# Reading a nanobody interface with a DUF1465 family protein

The target is a DUF1465 family protein from Sandarakinorhabdus.

Target sequence: MAARGRKPKRVLPLRAHLDALYHDTIAVSEAARRWFDGPGRLWSEELPPPQRLAVSMEALGVTTRLLGVMNWLLHPAHDGEVKALQPIDCPEPPPLPADHPLLATEGGPIAMASRQALARAHQLIRDNGDTP

Starting nanobody, numbered sequentially along its chain: QLQLVESGGGLVQAGGSLRLSCTASGFARLMGWFRQGPGKEREFVASINLIDGSANYADSVKGRFTISRDNAKNTLYLQMNSLKSEDTAVYYCAAGQYSYGYDLTNPSEVEYWGKGTRVTVSS

In silico complex, binder last:
């Protein structure tokens, strides 16, 4: 077994990565809507103002990242057989502080999944976007 | 670079209970547990989708084991009740970054493994 608990990843075709990211991004988008428009809204209204602002900013960030990834995935150059991945016009955010209020809630995994989706898009571009 | 650190293994009498923990260094969409008994291949035990909370269990542990998580601690748990000698194994925490088309029930879906924690069930 690999030390430190890792082994080489299985190689998947680029199309399979894009399809997985597309469906995962839709799932995160639906989870974000349910949480931030429902229990998360009620929960955040009880926070002190600085914490409520921090949560609102991350909620906006979640939406922005998911829309950025979806726009990128839906680029016409990414239909069918992909010859070159387009750049993504959505910068990666700084890490959340370890004490961010969302991290103790069901909103925490949602926020982190949105960040992972964007990071995965950047990784795919690095791994597949260069033409030698 | 996702690191997984298991704890909670040990020696327990048949019929007893034990709780395993796995702390992750980052976020994964799927996490779970596999085990490898003496002279056996590594086999699936339980998995959970960390976005929707859906869980899967091997038939051999269903009703006795419960997978759960603590979001604040980024920690996965396996509560093992009604332990049998057949449960003796090294238990491995497992994680995958993809969720579409996967449920982490096959070792080939695992991107990251922990080092394992030994569970021995004595008769």
């Amino acid at each position: 077994m690999a030390a430190r608990g890792r082994k080489p990843k299985r190689v998947l075709p680029l199309r399979a990565h894009l399809d997985a990211l597309y469906h995962d991004t839709i799932a995160v988008s639906e989870a974000a809507r349910r949480w931030f428009d429902g229990p998360g809204r009620l929960w955040s209204e009880e926070l002190p103002p600085p914490q409520r602002l921090a949560v609102s900013m991350e909620a906006l960030g979640v939406t922005t990242r998911l829309l950025g990834v979806m726009n990128w995935l839906l680029h016409p150059a990414h239909d069918g057989e992909v010859k070159a991945l387009q750049p993504i016009d959505c910068p990666e955010p700084p890490p959340l502080p370890a004490d961010h209020p969302l991290l103790a809630t069901e909103g925490g995994p949602i926020a982190m999944a949105s960040r992972q989706a964007l990071a995965r898009a950047h990784q795919l571009i690095r791994d597949n976007g260069d033409t030698p | 670079q996702l690191q997984l650190v298991e704890s909670g293994g040990g020696l327990v009498q048949a019929g007893g209970s034990l709780r395993l923990s796995c702390t992750a260094s980052g976020f994964a969409r799927l996490m779970g547990w596999f085990r490898q008994g003496p002279g056996k291949e590594r086999e699936f035990v339980a998995s959970i989708n960390l976005i929707d909370g859906s869980a899967n269990y091997a038939d051999s542990v269903k009703g006795r084991f419960t997978i759960s998580r603590d979001n604040a601690k980024n920690t996965l748990y396996l509560q093992m009740n009604s332990l049998k000698s057949e449960d003796t194994a090294v238990y491995y925490c497992a994680a995958g970054q993809y969720s579409y088309g996967y449920d982490l029930t096959n070792p080939s879906e695992v991107e990251y493994w922990g080092k394992g924690t030994r569970v021995t069930v004595s008769s």

Every structure here is computed, and every effect on binding is a judgement drawn from the predicted interface rather than a measurement.

## The binding loops and the target's helices

The first mutant combines I51V in the binder's second binding loop (CDR2) with Y100D in its third (CDR3), and it is a better predicted binder than the start. Ile51 rests against target Ala113, whereas the shorter valine only grazes Ala31, Pro109, Ile110 and Ala113. Asp100 keeps the tyrosine's contact with target Ala20 but gives up His23 and a backbone hydrogen bond to Asp24.

The binder shifts, bringing its Asn71 against target Thr105 while its Arg29 and Tyr98 shed some contacts. Smaller side chains may let it settle more comfortably, though neither mutation can be credited alone. Both are carried forward in the running best.

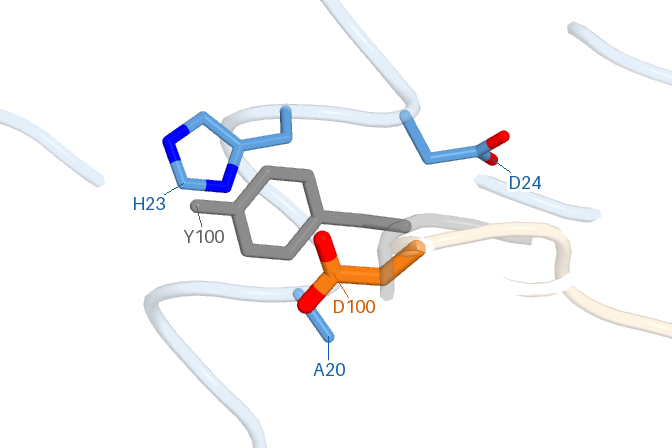
Y100D beside target Ala20, His23 and Asp24, with the old side chain in gray, the new one in orange and target residues in blue. Only one of the repeated predictions is pictured each time, with dashes for its possible hydrogen bonds; the discussion ignores those that don't recur across predictions.

L30A, in the first binding loop (CDR1), comes out far behind in the prediction. Leu30 has no lasting contact with the target, yet the alanine mutant cannot be placed reliably. The leucine may support the loop from within the nanobody, a job for which a methyl group would be too small.

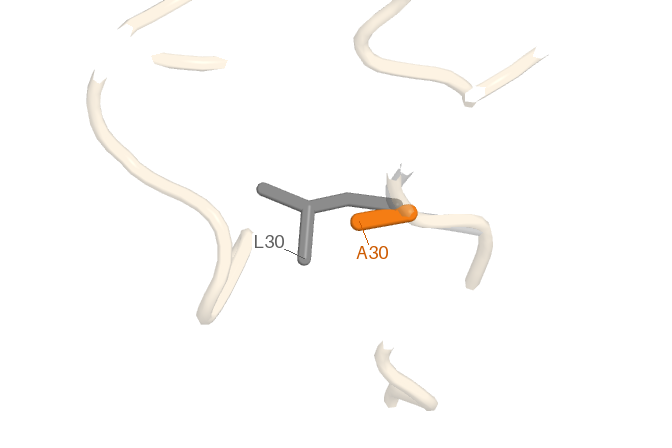
L30A laid onto the earlier design's pose, with no target residue near enough to draw.

Pairing V51Y with Y98Q is predicted to weaken binding greatly. In the running best, Val51 lightly meets a nonpolar patch, and Tyr98 both leans on and hydrogen-bonds to target Arg120. The mutant has no dependable binding arrangement. Crowding at position 51 or loss of the ring at 98 could be responsible, and this pair alone cannot distinguish them.

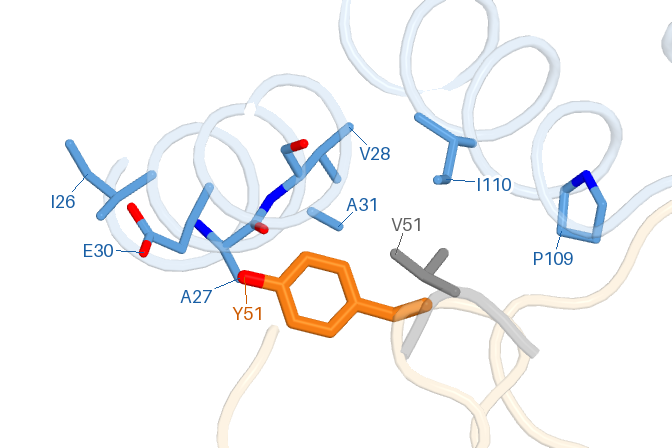
V51Y laid onto the earlier design's pose, among target residues including Ala27, Val28, Ala31, Pro109 and Ile110.

## CDR3 beside target Gln116 and Arg120

Y98F is inferior to the running best by the score. Removing the hydroxyl removes the hydrogen bond to target Arg120, and in a shifted pose the ring lies against Leu21, Asp24, Gln116 and Arg120. Most of these neighbours are polar or charged, so a purely hydrocarbon ring may suit them poorly even though it touches more of them.

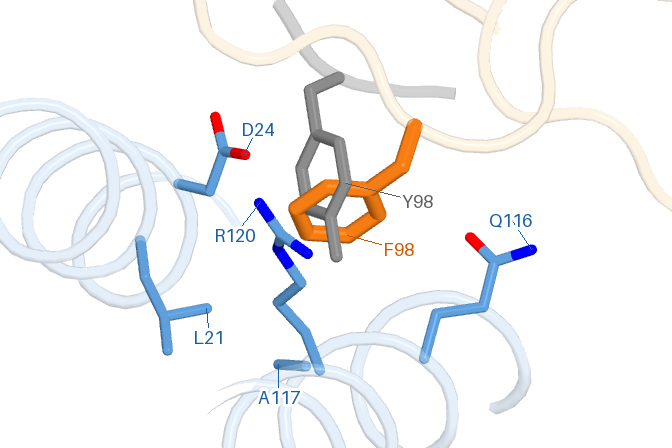
Y98F with target Leu21, Asp24, Gln116, Ala117 and Arg120.

Next door, Q97E leaves predicted binding about unchanged. Gln97 hydrogen-bonds to target Gln116, while the similarly sized but negative glutamate merely brushes Lys9. The binder moves, and its Tyr98 stops resting on target Arg120. The Gln97 hydrogen bond therefore seems dispensable, but the mutation brings no gain and is not kept.

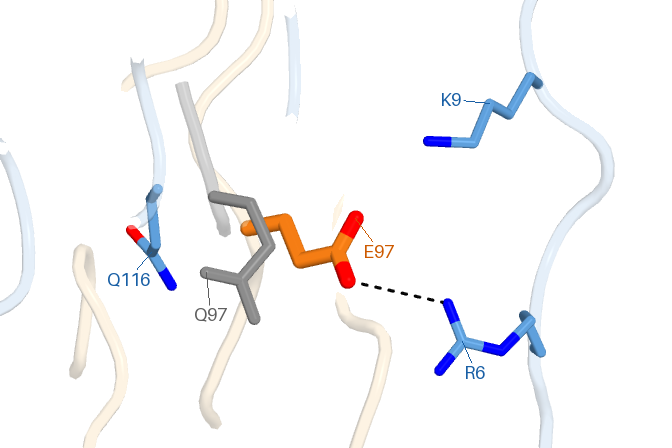
Q97E with target Arg6, Lys9 and Gln116.

## CDR2 and CDR1 around target Pro109 and Asp24

With D52T, the prediction is again roughly level with the running best. Neither aspartate nor threonine holds a steady contact from this CDR2 position, which suggests that its charge matters little. A shift in pose brings binder Val51 against target Val28 without a clear benefit, and Asp52 stays.

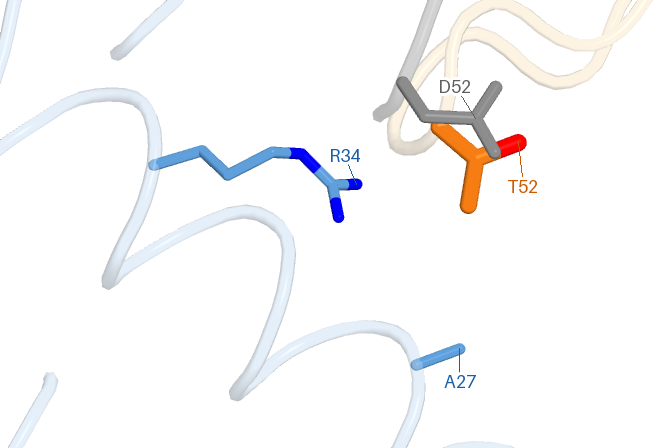
D52T with target Ala27 and Arg34.

L50F, also in CDR2, gives a poorer predicted binder. Leucine and phenylalanine both just skim target Pro109, so the ring adds little locally. Elsewhere the binder moves: its framework residues Asn71 and Ala72 lose their packing against target Thr105 and Ala104, and its Gln97 loses the bond to Gln116. The cost may lie in that displacement.

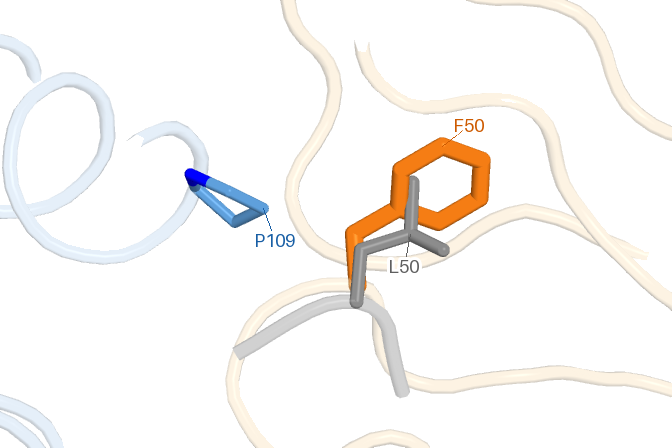
L50F beside target Pro109.

The mutant carrying R29G in CDR1 and E111R at the far end of CDR3 is expected to be a much weaker binder. Arg29 forms a salt bridge with target Asp24, whereas Glu111 has no regular partner on the target. No trustworthy pose emerges for the pair. Glycine removes the bridging side chain and may loosen CDR1, while the charge reversal could disturb CDR3, so the blame cannot be assigned.

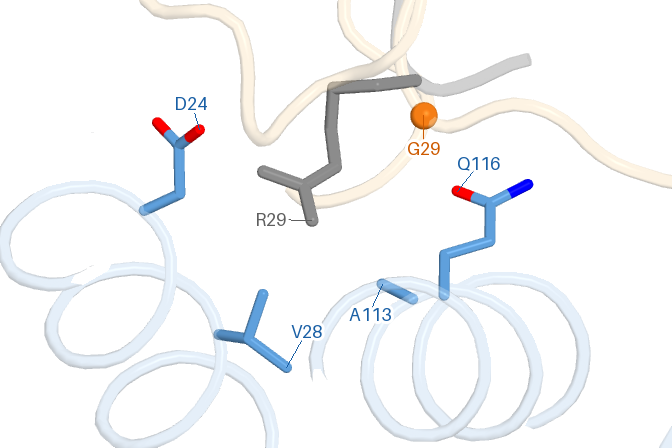
R29G with target Asp24, Val28, Ala113 and Gln116.

L50I comes out behind in the prediction. Isoleucine sits more firmly on target Pro109 than leucine does. In the altered pose, binder Tyr98 meets target Gln116, and binder Ser99 and Asp100 hydrogen-bond to Asp24 and His17, respectively, while Asn71 loses its packing on target Thr105. These mostly added contacts do not explain the result.

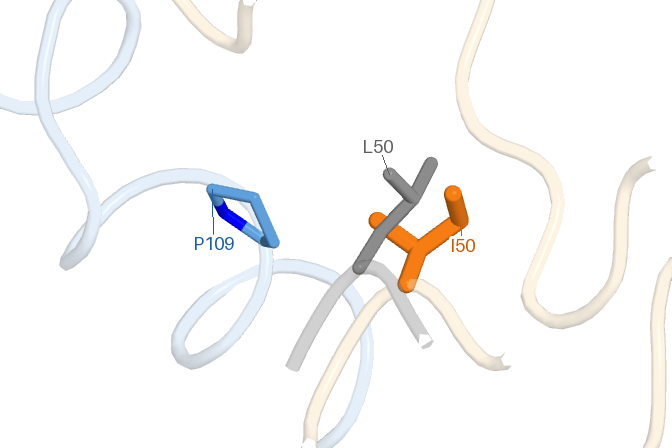
L50I beside target Pro109.

L50W is far inferior by the score. Leucine's glancing contact with target Pro109 gives way to a complex that cannot be modelled with confidence. With phenylalanine, isoleucine and tryptophan all behind, position 50 seems sensitive to shape as well as size, since isoleucine differs from leucine only in where it branches. Leu50 remains.

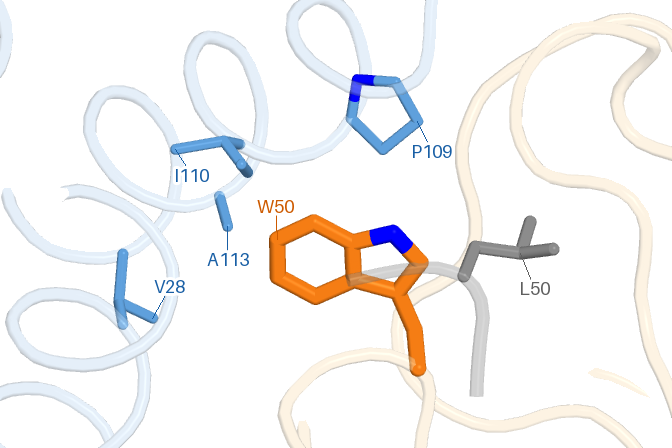
L50W with target Val28, Pro109, Ile110 and Ala113.

## Along the target helix from Pro109 to Arg120

Back in CDR3, Q97Y is predicted to weaken binding sharply. Gln97 offers a hydrogen bond to target Gln116, and the tyrosine mutant finds no convincing placement. Glutamate also loses that bond at no evident cost, so the bulky aromatic ring is the likelier problem.

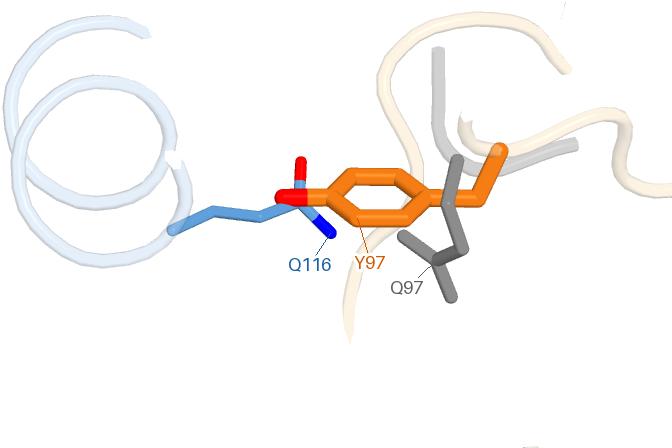
Q97Y laid onto the earlier design's pose, beside target Gln116.

On its own, Y98Q is about even with the running best by the score, and it is not adopted. The tyrosine's packing and hydrogen bond with target Arg120 are replaced by a faint touch on Lys9. Since glutamine is tolerated and phenylalanine falls behind, a polar group may matter more here than a ring. The result also points to V51Y as the damaging change in the earlier pair, at least alongside Gln98.

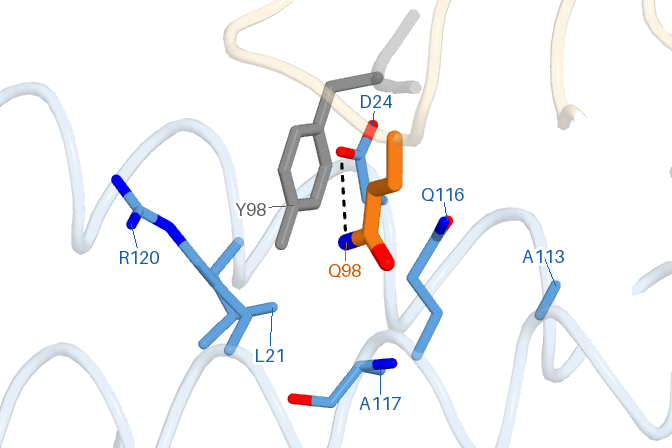
Y98Q with target residues including Leu21, Asp24, Gln116 and Arg120.

Together, F27N in CDR1 and V51M in CDR2 make a far poorer predicted binder. Phe27 spreads across target Pro109, Met112, Ala113 and Gln116, a largely nonpolar surface that a small, polar asparagine would probably cover badly. Methionine, meanwhile, needs more room than the lightly touching Val51. The mutant's pose is too uncertain to read, and either change could be at fault.

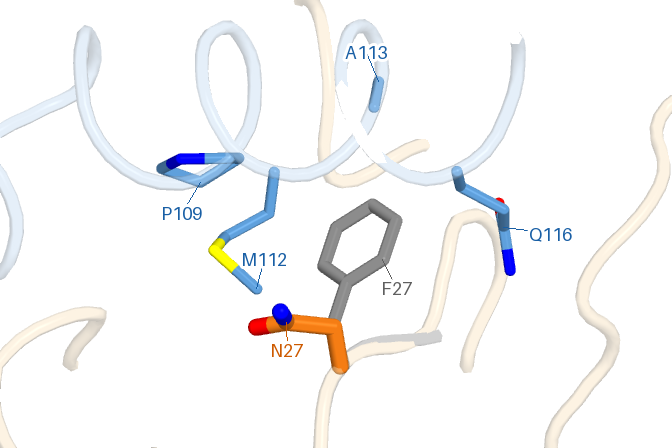
F27N laid onto the earlier design's pose, with target Pro109, Met112, Ala113 and Gln116.

## Around target Ala20, Asp24 and Val28

The D100P mutant is expected to be a weaker binder. Proline sits against target Ala20 just as aspartate does, although the pose moves, so this contact does not account for the loss. Proline removes a negative charge and a backbone hydrogen-bond donor, and it restricts the loop's shape. Any of these might matter.

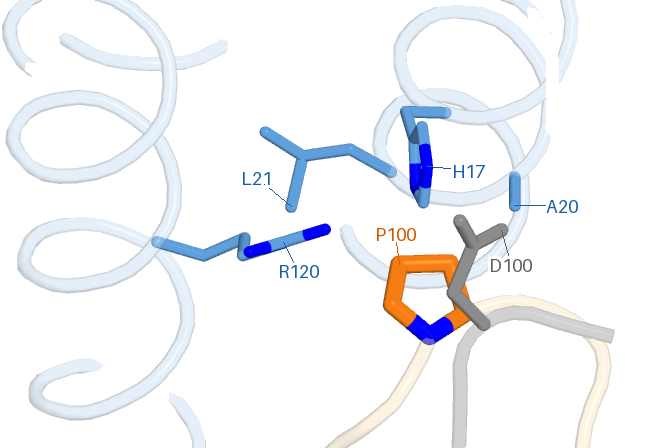
D100P with the old binder laid onto the new pose, near target His17, Ala20, Leu21 and Arg120.

V51I with D100S lands far behind in the prediction. Val51's light contacts and Asp100's hold on target Ala20 give way to an unsettled pose. Isoleucine is the starting residue at 51, where it accompanies Tyr100 in a defined complex, so its extra carbon is unlikely to be the whole explanation. Serine, or the combination, may contribute.

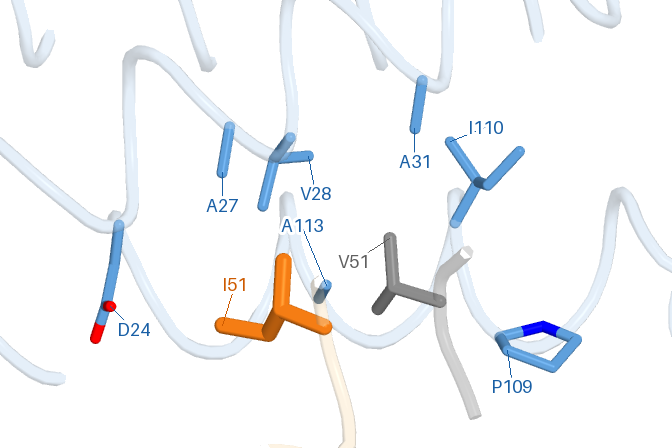
V51I among target residues including Val28, Ala31, Pro109, Ile110 and Ala113.

R29Q is predicted to strengthen binding greatly, and it joins the running best. Arginine's salt bridge with target Asp24 is exchanged for a hydrogen bond from glutamine to Gln116. As the binder resettles, its Val51 meets target Val28, its Tyr98 rests on Gln116 and its Ser99 hydrogen-bonds to Asp24. Binder Asn71 loses its packing on target Thr105, and Gln97 loses its earlier hydrogen bond to Gln116.

A plausible reading is that the shorter, neutral side chain keeps a polar link to the target while leaving Asp24 available to CDR3. A salt bridge need not be the most favorable option, since charged groups pay a price for shedding water.

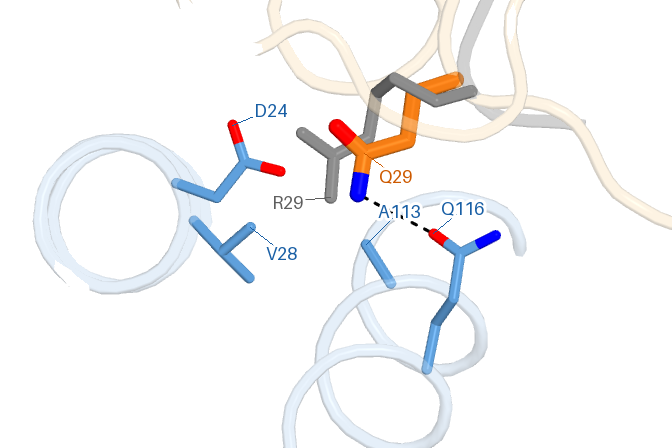
R29Q with target Asp24, Val28, Ala113 and Gln116.

## The interface as a whole

The best design overall carries R29Q, I51V and Y100D. It comes out far ahead of the start in the prediction, and its interface is modelled with confidence.

Final sequence: QLQLVESGGGLVQAGGSLRLSCTASGFAQLMGWFRQGPGKEREFVASINLVDGSANYADSVKGRFTISRDNAKNTLYLQMNSLKSEDTAVYYCAAGQYSDGYDLTNPSEVEYWGKGTRVTVSS

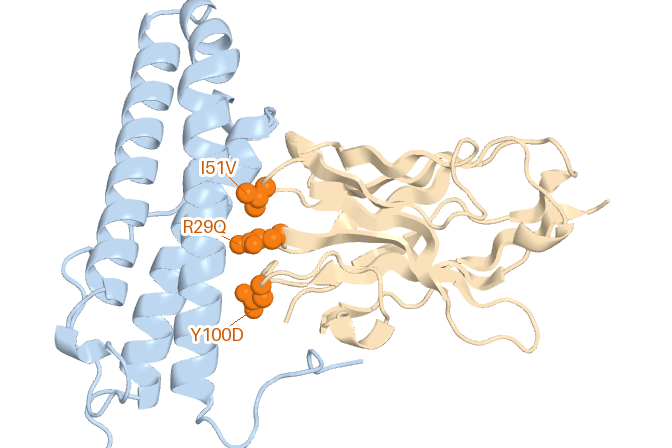
The whole final complex, with the target in pale blue, the binder in pale orange and the side chains that differ from the start as orange spheres.

The predictions favor a binder that covers the target's nonpolar patch with side chains of fitting size. Binder Phe27 lies across target Pro109, Met112, Ala113 and Gln116, and the small Val51 rests on Val28, although neither position is tested alone. At the edges, binder Asn71 touches target Pro109 and hydrogen-bonds to the Thr105 backbone, while binder Ala72 and Tyr102 meet Ala104 and Arg4, respectively.

Around target Asp24, Gln116 and Arg120, the predictions favor polar partners, most clearly a neutral glutamine at binder position 29. Gln29 hydrogen-bonds to target Gln116, which also shares a backbone hydrogen bond with binder Gln97, and Ser99 bonds to target Asp24. Binder Tyr98 lies against Gln116 and Arg120, though glutamine does about as well there in the Arg29 background. Binder Asp100 touches Ala20, forms a salt bridge with Arg120 and makes a backbone hydrogen bond with Asp24, despite the closeness of their like charges.

The changes to avoid, by these predictions, are trimming binder Leu30 to alanine, replacing Leu50 with an aromatic residue or isoleucine, and placing tyrosine at 97, phenylalanine at 98 or proline at 100. Side chains larger than valine at 51 also look unfavorable, though that evidence comes entirely from paired mutations.